# Antibody replacements against a Klebsiella transposase

An arginine near the end of a helix, flanked by leucine and asparagine, is the most distinctive residue at this site on a Klebsiella transposase. The binder was an antibody Fv. All structures and outcomes here were computed, and none was tested experimentally.

Target sequence: MTLAEWFEERGCTKGRKQGREEGREEGERQATRKIALAMLRNGVDSALVSKTTGLSEQELSALAH

Starting heavy and light chains: VH: EVQLVQSGAEVKKPGSSVKVSCKASGGTFSKYFNSWVRQAPGQGLEWMGVIVPNYGMTDYAQKFQGRVTITADESTSTAYMELSSLRSEDTAVYYCAREPLKRSSSGPTYWGQGTLVTVSS VL: NFMLTQPHSVSESPGKTVTISCTRSSGSISLTGVQWYQQRPGSAPTTVIYRNSNRPSGVPDRFSGSIDSSSNSASLTISGLKTEDEADYYCQSGDLFSLTMVFGGGTKLTVL

Co-folded model of the target and the binder:
């Protein structure tokens, strides 16, 4: 099973920890960045990481550079 | 070629703490993951945790949560691992392992020479 | 959480080919990169394969890596086996969504 197929089975928003909610915004932001870094380390295409995590391509570029 | 040089061997008493350093020489990485991995005598490799120095992001293995602290000093390209409340079973060689982060994937992991920490009464 | 399972030991004669397996217990091995490390006695590990099949500079092309999605496993293959290849070999992988590293238990390769 390819990574793209895995994401399609689970939906494009499953990379976020939970749907919508209130709480500790800074903690959620750091958790999202940690997930994005893990995906980039595993070679996931940055466009797919952006779609999954909600981080912009510019934000992802800053993380990887 | 980048080399990772670790601090020297240490002998510690139970209940104390140890802080091991890991410094890059012969070059540096702009972005990287720095993991700490230990190996008890005759045993396999055990991951302890990681830091992403640019962001201060850390993650720790559950086994070490609360006892390990990983830090970095970007100005010296040095990472540190501190393990507290030492016990005899913490006797091991402690390795730093750096994985450079490229644009879309990681490069190969580079390993330090290891630091022997002996915990004895 | 997942485990990586390796055989405890393998042996083979010089000049022959050996394959060391690494099986992932849960989650797809094809979604995360597999690294292979060589550790000679008394020495630090060194990387022989990263991201499934890439060789770092200086690693001979007789070292190769592959994955098999159907068995959820990775393999390190060493052809033209030499006595200096006698070492412990560890596979390592991680999670798609965390910075965790997980190591296999290690395989002792004996060259007889």
């Amino acid at each position: 099973m390819t990574l793209a197929e895995w994401f399609e089975e689970r939906g494009c928003t499953k990379g976020r920890k939970q749907g919508r909610e209130e709480g500790r915004e800074e903690g959620e932001r750091q958790a999202t960045r940690k997930i994005a870094l893990a995906m980039l380390r595993n070679g996931v295409d940055s466009a797919l990481v952006s779609k999954t995590t909600g981080l912009s391509e510019q934000e992802l570029s800053a993380l990887a550079h | 070629e980048v080399q990772l040089v670790q601090s020297g061997a240490e002998v510690k008493k139970p209940g104390s703490s140890v802080k091991v350093s890991c410094k890059a020489s012969g070059g540096t990485f702009s972005k990287y993951f720095n993991s700490w991995v230990r190996q008890a005598p005759g045993q396999g490799l055990e991951w302890m945790g990681v830091i992403v120095p640019n962001y201060g992001m850390t993650d720790y293995a559950q086994k070490f949560q609360g006892r390990v602290t990983i830090t970095a000093d970007e100005s010296t390209s040095t990472a540190y691992m501190e393990l507290s409340s030492l016990r005899s079973e913490d006797t091991a060689v402690y390795y730093c392992a750096r994985e450079p982060l490229k644009r879309s994937s990681s490069g190969p992991t580079y390993w330090g020479q290891g630091t022997l920490v002996t915990v004895s009464s | 959480n997942f485990m990586l399972t390796q055989p405890h030991s393998v042996s083979e004669s010089p000049g022959k080919t050996v394959t060391i397996s690494c099986t992932r217990s849960s989650g797809s091995i094809s979604l995360t990169g597999v690294q292979w490390y060589q550790q000679r006695p008394g020495s630090a590990p060194t990387t022989v394969i990263y991201r499934n099949s890439n060789r770092p500079s200086g690693v001979p092309d007789r070292f190769s890596g592959s994955i098999d999605s159907s068995s959820n496993s990775a393999s390190l293959t060493i052809s033209g086996l030499k006595t200096e290849d006698e070492a412990d070999y560890y596979c390592q992988s991680g999670d798609l969504f965390s910075l965790t590293m997980v190591f296999g238990g290690g395989t002792k390769l004996t060259v007889l």

Numbering runs sequentially along each chain. The starting design could not be placed confidently on the target.

## Heavy Asp59Leu, heavy Lys102Asn and light Ser98Gly

This variant ranked worse than the start. It removed two heavy-chain charges and a CDR-L3 hydroxyl, but neither design had a reliable pose to explain the decline.

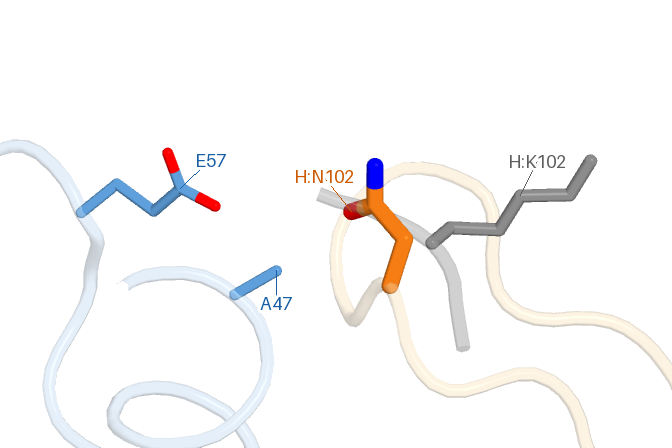
Heavy Lys102Asn near target Ala47 and Glu57, with the old binder laid onto the new pose (old side chain gray, new orange, target blue). In every panel, a dashed line is a polar contact in that particular model; only those that persist from model to model count as bonds in the text.

## Heavy Val52Asp and Asn54Ser

Predicted affinity stayed about the same with an added acid and a shorter polar side chain in CDR-H2. Placement remained uncertain, and the start was kept.

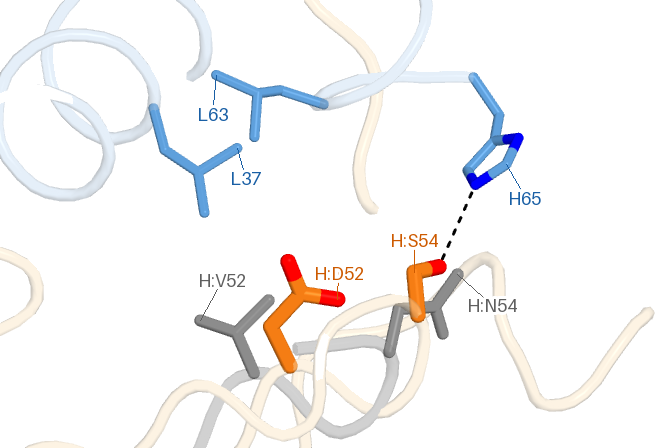
Heavy Val52Asp and Asn54Ser with target Leu37, Leu63 and His65.

## Heavy Met57Glu, light Leu96Arg and light Leu99Tyr

Exchanging these hydrophobic residues for charged or more polar ones decreased predicted affinity. No dependable contacts were available to show why.

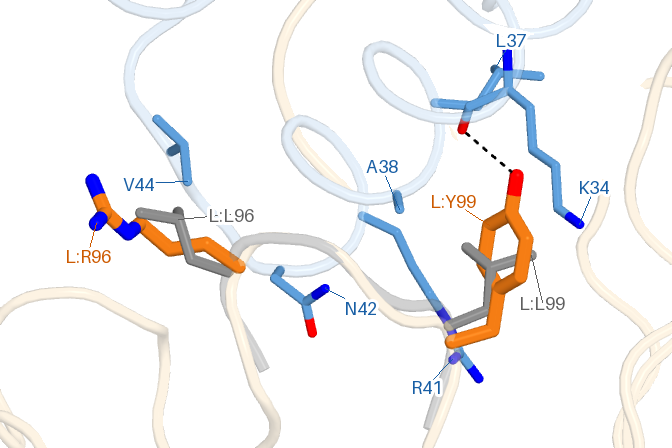
Light Leu99Tyr and Leu96Arg near target Lys34, Arg41 and Asn42, with the old binder laid onto the new pose.

## Heavy Glu99Tyr and light Leu96Phe

With new aromatic rings in CDR-H3 and CDR-L3, the variant was predicted to bind more weakly. Its pose was also unresolved, and the start remained the best design so far.

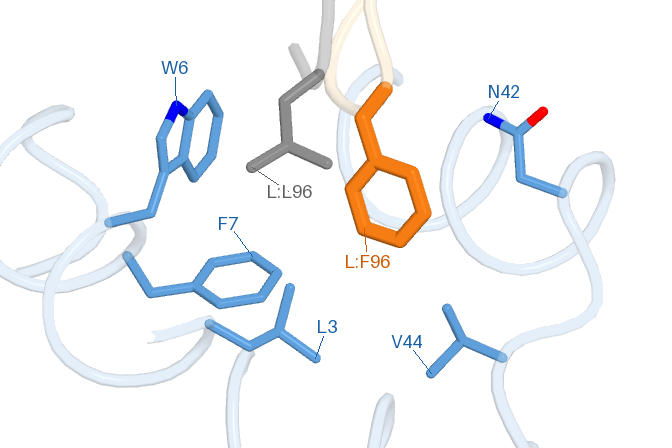
Light Leu96Phe with target Trp6, Phe7, Asn42 and Val44.

## Heavy Tyr55Ser and Ser104Phe

This pair ranked about level with the start and was not kept. Heavy Phe104 in CDR-H3 lay against target Leu40 and Ser46, while heavy Ser55 found no consistent partner. A definable contact did not guarantee a better ranking.

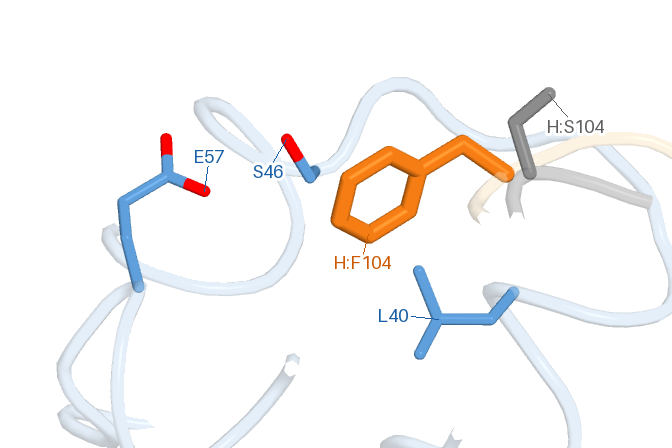
Heavy Ser104Phe with target Leu40, Ser46 and Glu57.

## Heavy Phe33Tyr and Met57Ile

The variant carrying these replacements was predicted to bind more tightly and became the best design so far. Where the start had no settled pose, heavy Tyr33 in CDR-H1 now rested against target Arg41, and heavy Ile57 in CDR-H2 against target Arg33 and Lys34.

Tyrosine adds a hydroxyl to a ring suited to lying against arginine, and isoleucine can cover the carbon stems of basic side chains. Either could have helped.

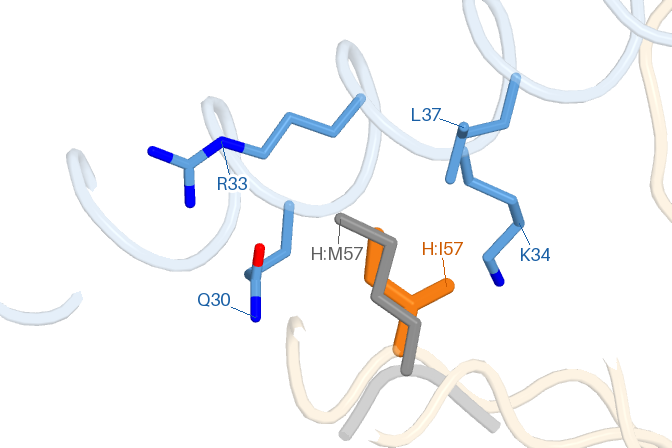
Heavy Met57Ile with target Gln30, Arg33, Lys34 and Leu37.

## Heavy Leu101Asp and light Thr32Phe

Predicted affinity decreased sharply with this pair, and the pose became uncertain. Heavy Leu101 had nestled against target Leu37 and Ala64, and light Thr32 against target Asn42. A charge probably suited that nonpolar patch poorly, though the bulky phenylalanine may also have interfered.

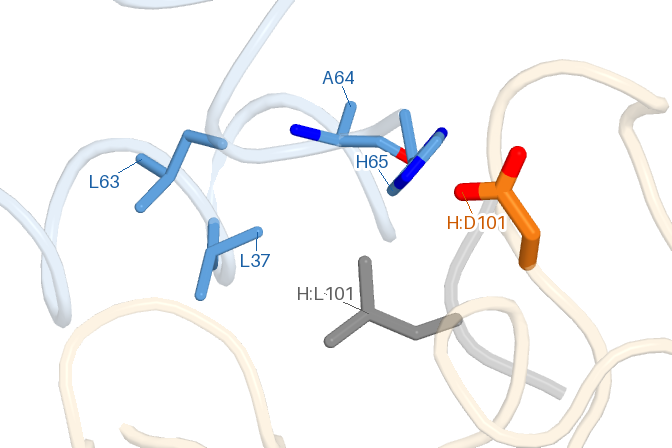
Heavy Leu101Asp with target Leu37, Leu63, Ala64 and His65.

## Heavy Tyr33Phe, heavy Arg103Gln and light Ser30Gly

This combination ranked worse and could not be placed reliably. Beforehand, heavy Tyr33 had contacted target Arg41, heavy Arg103 had only grazed the target, and light Ser30 had made no lasting contact. Losing the tyrosine hydroxyl was a plausible cause, but was not tested alone.

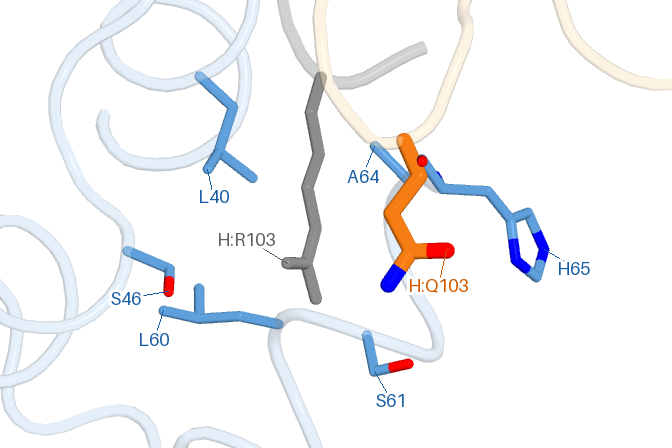
Heavy Arg103Gln near target Leu40, Ser46, Ser61 and Ala64, with the variant laid onto the earlier pose.

## Heavy Ile57Met, heavy Arg103Gln and light Thr100Ala

Binding was predicted to be much weaker with these replacements, and no trustworthy pose remained. Of the old residues, only heavy Ile57 had made substantial contact, with target Arg33 and Lys34. Methionine is also hydrophobic, so the contacts did not explain so large a loss.

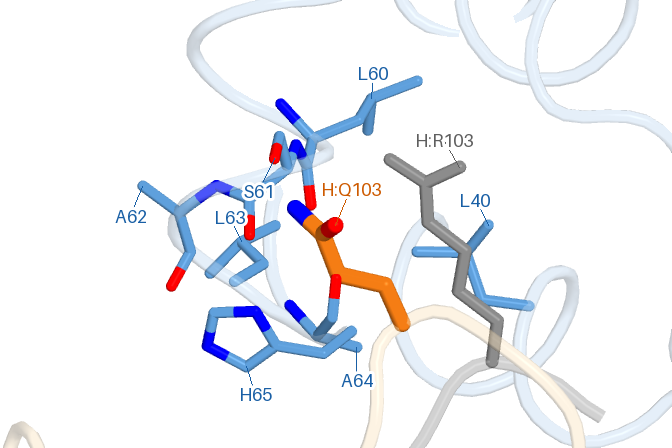
Heavy Arg103Gln near target Leu40, Ser61 and Ala64, with the variant laid onto the earlier pose.

## Light Gly33Ala and Leu99Phe

Together these increased predicted affinity, and both were carried forward. Light Gly33 in CDR-L1 had only brushed target Asn42, whereas alanine formed a backbone-to-backbone hydrogen bond with it, perhaps by restricting the loop. Light Phe99 in CDR-L3 kept leucine's contacts with target Lys34, Leu37 and Ala38, and its backbone gained a hydrogen bond to target Arg41.

Elsewhere, heavy Ser35 gained a hydrogen bond to target Arg41, while heavy Val52 left target Leu37. Neither replacement could be credited separately.

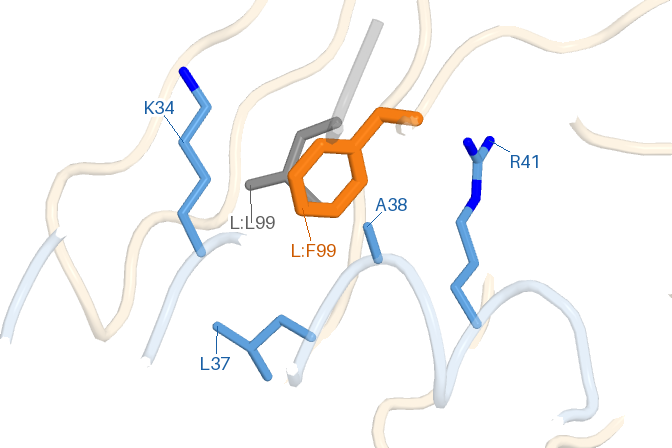
Light Leu99Phe with target Lys34, Leu37, Ala38 and Arg41.

## Heavy Tyr55Asp and Arg103Gly

This variant ranked far worse, and its pose shifted. Heavy Tyr55 had covered target Arg33, Leu37 and Leu63 and hydrogen-bonded to the Leu63 backbone; aspartate offered only a salt bridge to target Arg33. Glycine lost heavy Arg103's contacts, including a salt bridge to target Glu57. The new charge pair probably could not replace broad aromatic packing, although glycine may also have loosened CDR-H3.

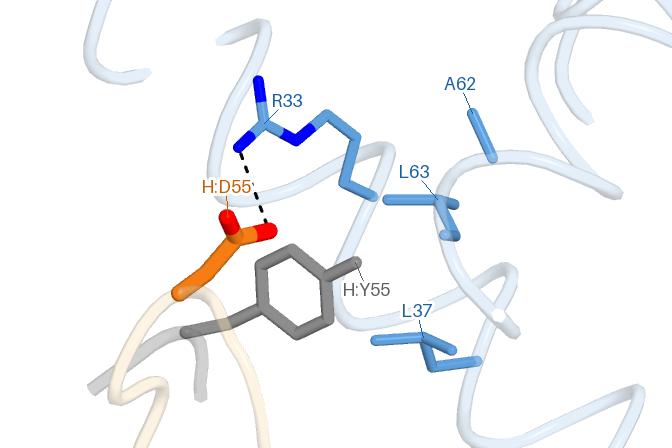
Heavy Tyr55Asp with target Arg33, Leu37, Ala62 and Leu63.

## Heavy Thr58Ala, light Asp95Leu and light Phe99Ile

These replacements left predicted affinity essentially unchanged and were not adopted. Heavy Ala58 lost threonine's backbone hydrogen bond to target Lys34, and light Ile99 no longer reached target Leu37. However, light Leu95 and Ile99 preserved the backbone hydrogen bonds to target Asn42 and Arg41, respectively. Such bonds need no particular side chain, which may explain the tolerance, and a new hydrogen bond from heavy Arg103 to target Ser46 may have helped offset the losses.

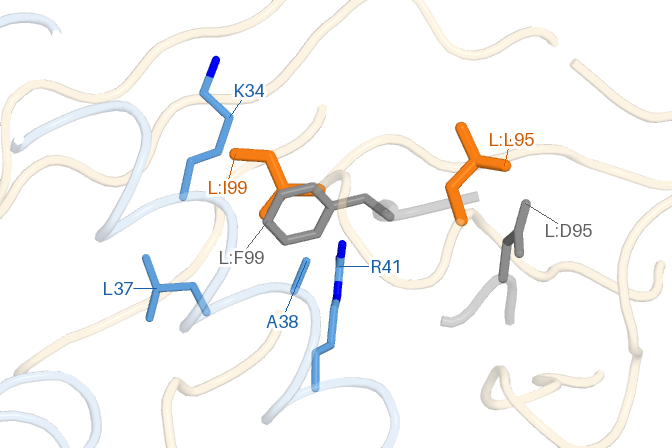
Light Phe99Ile and Asp95Leu with target Lys34, Leu37, Ala38 and Arg41.

## Heavy Ile57Met, heavy Arg103Lys and light Met101Glu

This set ranked better and became the best design so far. Light Met101 had simply leaned on target Arg41, whereas glutamate formed a salt bridge with it. Heavy Met57 reached target Arg33, Lys34 and Leu37, where isoleucine had by then touched only Lys34. Heavy Lys103 gave up arginine's contacts, suggesting that they were dispensable.

Charge pairing and wider packing were both plausible contributors. Heavy Ile57Met had also appeared in a much poorer variant, so the accompanying replacements and background seemed to matter.

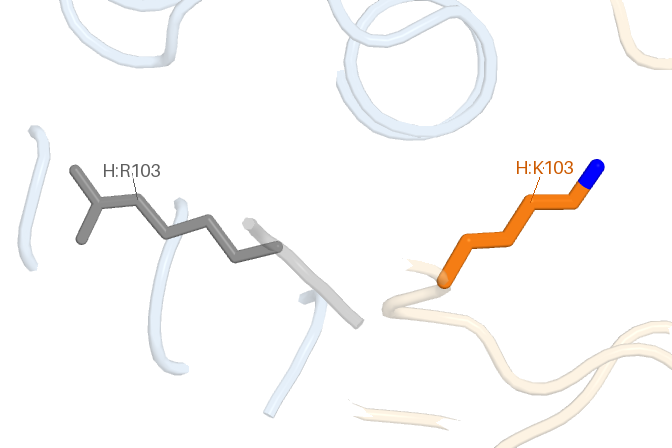
Heavy Arg103Lys, with the old binder laid onto the new pose and no target residue near enough to draw.

## Heavy Glu99Asp and light Glu101Ala

Predicted affinity fell steeply with these two replacements. Both glutamates had formed salt bridges with target Arg41. The shorter heavy Asp99 kept its bridge but lost its packing, and light Ala101 made no steady contact. This suggested that the arginine favored two acids with glutamate's reach, though the two losses were not separated.

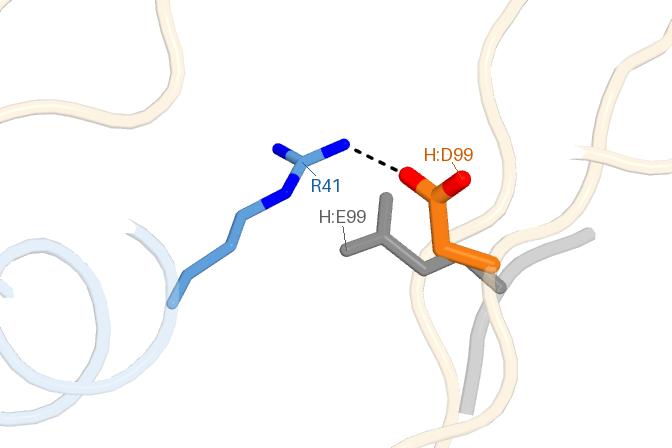
Heavy Glu99Asp with target Arg41.

## Heavy Tyr33Leu and light Leu96His

This variant was predicted to bind far more weakly, and its pose moved. Heavy Leu33 still touched target Arg41 but could not supply tyrosine's hydrogen bond to the target Leu37 backbone. Light His96 traded leucine's packing against target Asn42 for a backbone hydrogen bond. Heavy Tyr55 also left target Leu37, so the disruption apparently spread beyond the replaced residues.

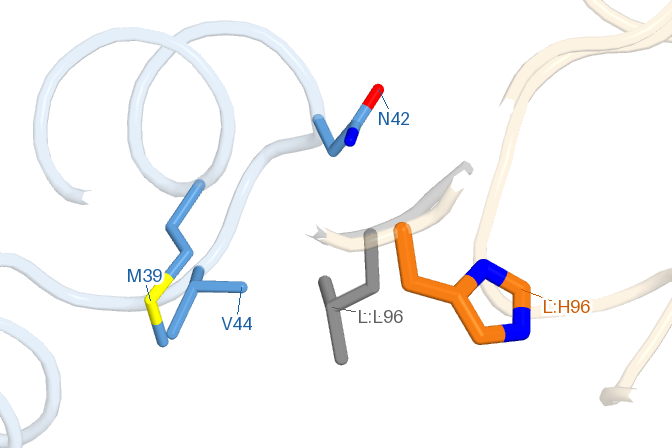
Light Leu96His with target Met39, Asn42 and Val44.

## Heavy Leu101Asp and light Leu96His

The pair ranked far worse than the best design so far. In a shifted pose, heavy Asp101 lost leucine's contacts with target Leu37 and Ala64, while light His96 left target Asn42 and only skimmed target Met39 and Val44. Each replacement had now featured in two large losses, consistent with a preference for nonpolar side chains, but neither was tried alone.

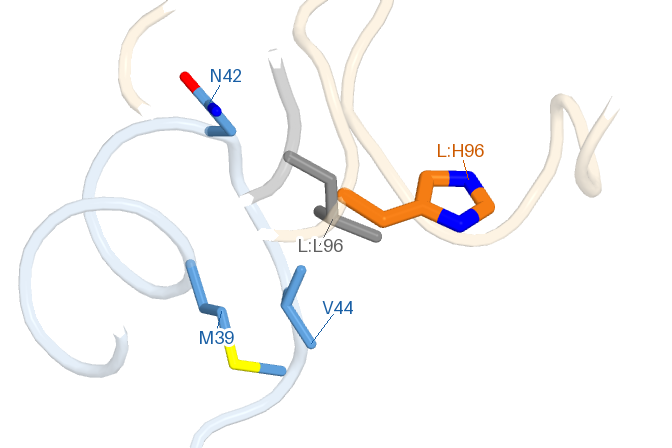
Light Leu96His beside target Met39, Asn42 and Val44.

## The final design and what the target favored

The overall best design ranked far better than the start and had a confidently predicted interface. It carried heavy Phe33Tyr and Arg103Lys with light Gly33Ala, Leu99Phe and Met101Glu. Heavy position 57 had returned to methionine.

Final sequences: VH: EVQLVQSGAEVKKPGSSVKVSCKASGGTFSKYYNSWVRQAPGQGLEWMGVIVPNYGMTDYAQKFQGRVTITADESTSTAYMELSSLRSEDTAVYYCAREPLKKSSSGPTYWGQGTLVTVSS VL: NFMLTQPHSVSESPGKTVTISCTRSSGSISLTAVQWYQQRPGSAPTTVIYRNSNRPSGVPDRFSGSIDSSSNSASLTISGLKTEDEADYYCQSGDLFSFTEVFGGGTKLTVL

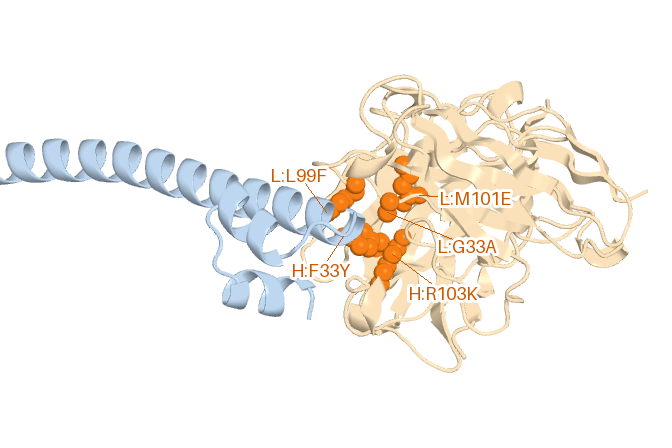
The final complex, with the target pale blue, the binder pale orange and side chains that differ from the start as orange spheres.

The predictions favored surrounding target Arg41 with glutamates at heavy 99 and light 101, plus a tyrosine at heavy 33 that also hydrogen-bonded to the target backbone. Around target Leu37, they favored hydrophobic or aromatic side chains: heavy Tyr55, Met57 and Leu101, and light Phe99, where isoleucine was tolerated in one combination. Target Asn42 took backbone hydrogen bonds from light Ala33 and Asp95 and packing from light Thr32 and Leu96.

The changes to avoid, all inferred from combined replacements, were aspartate at heavy 55 or 101, histidine at light 96, loss of heavy Tyr33, and shortening or removing the acids around target Arg41.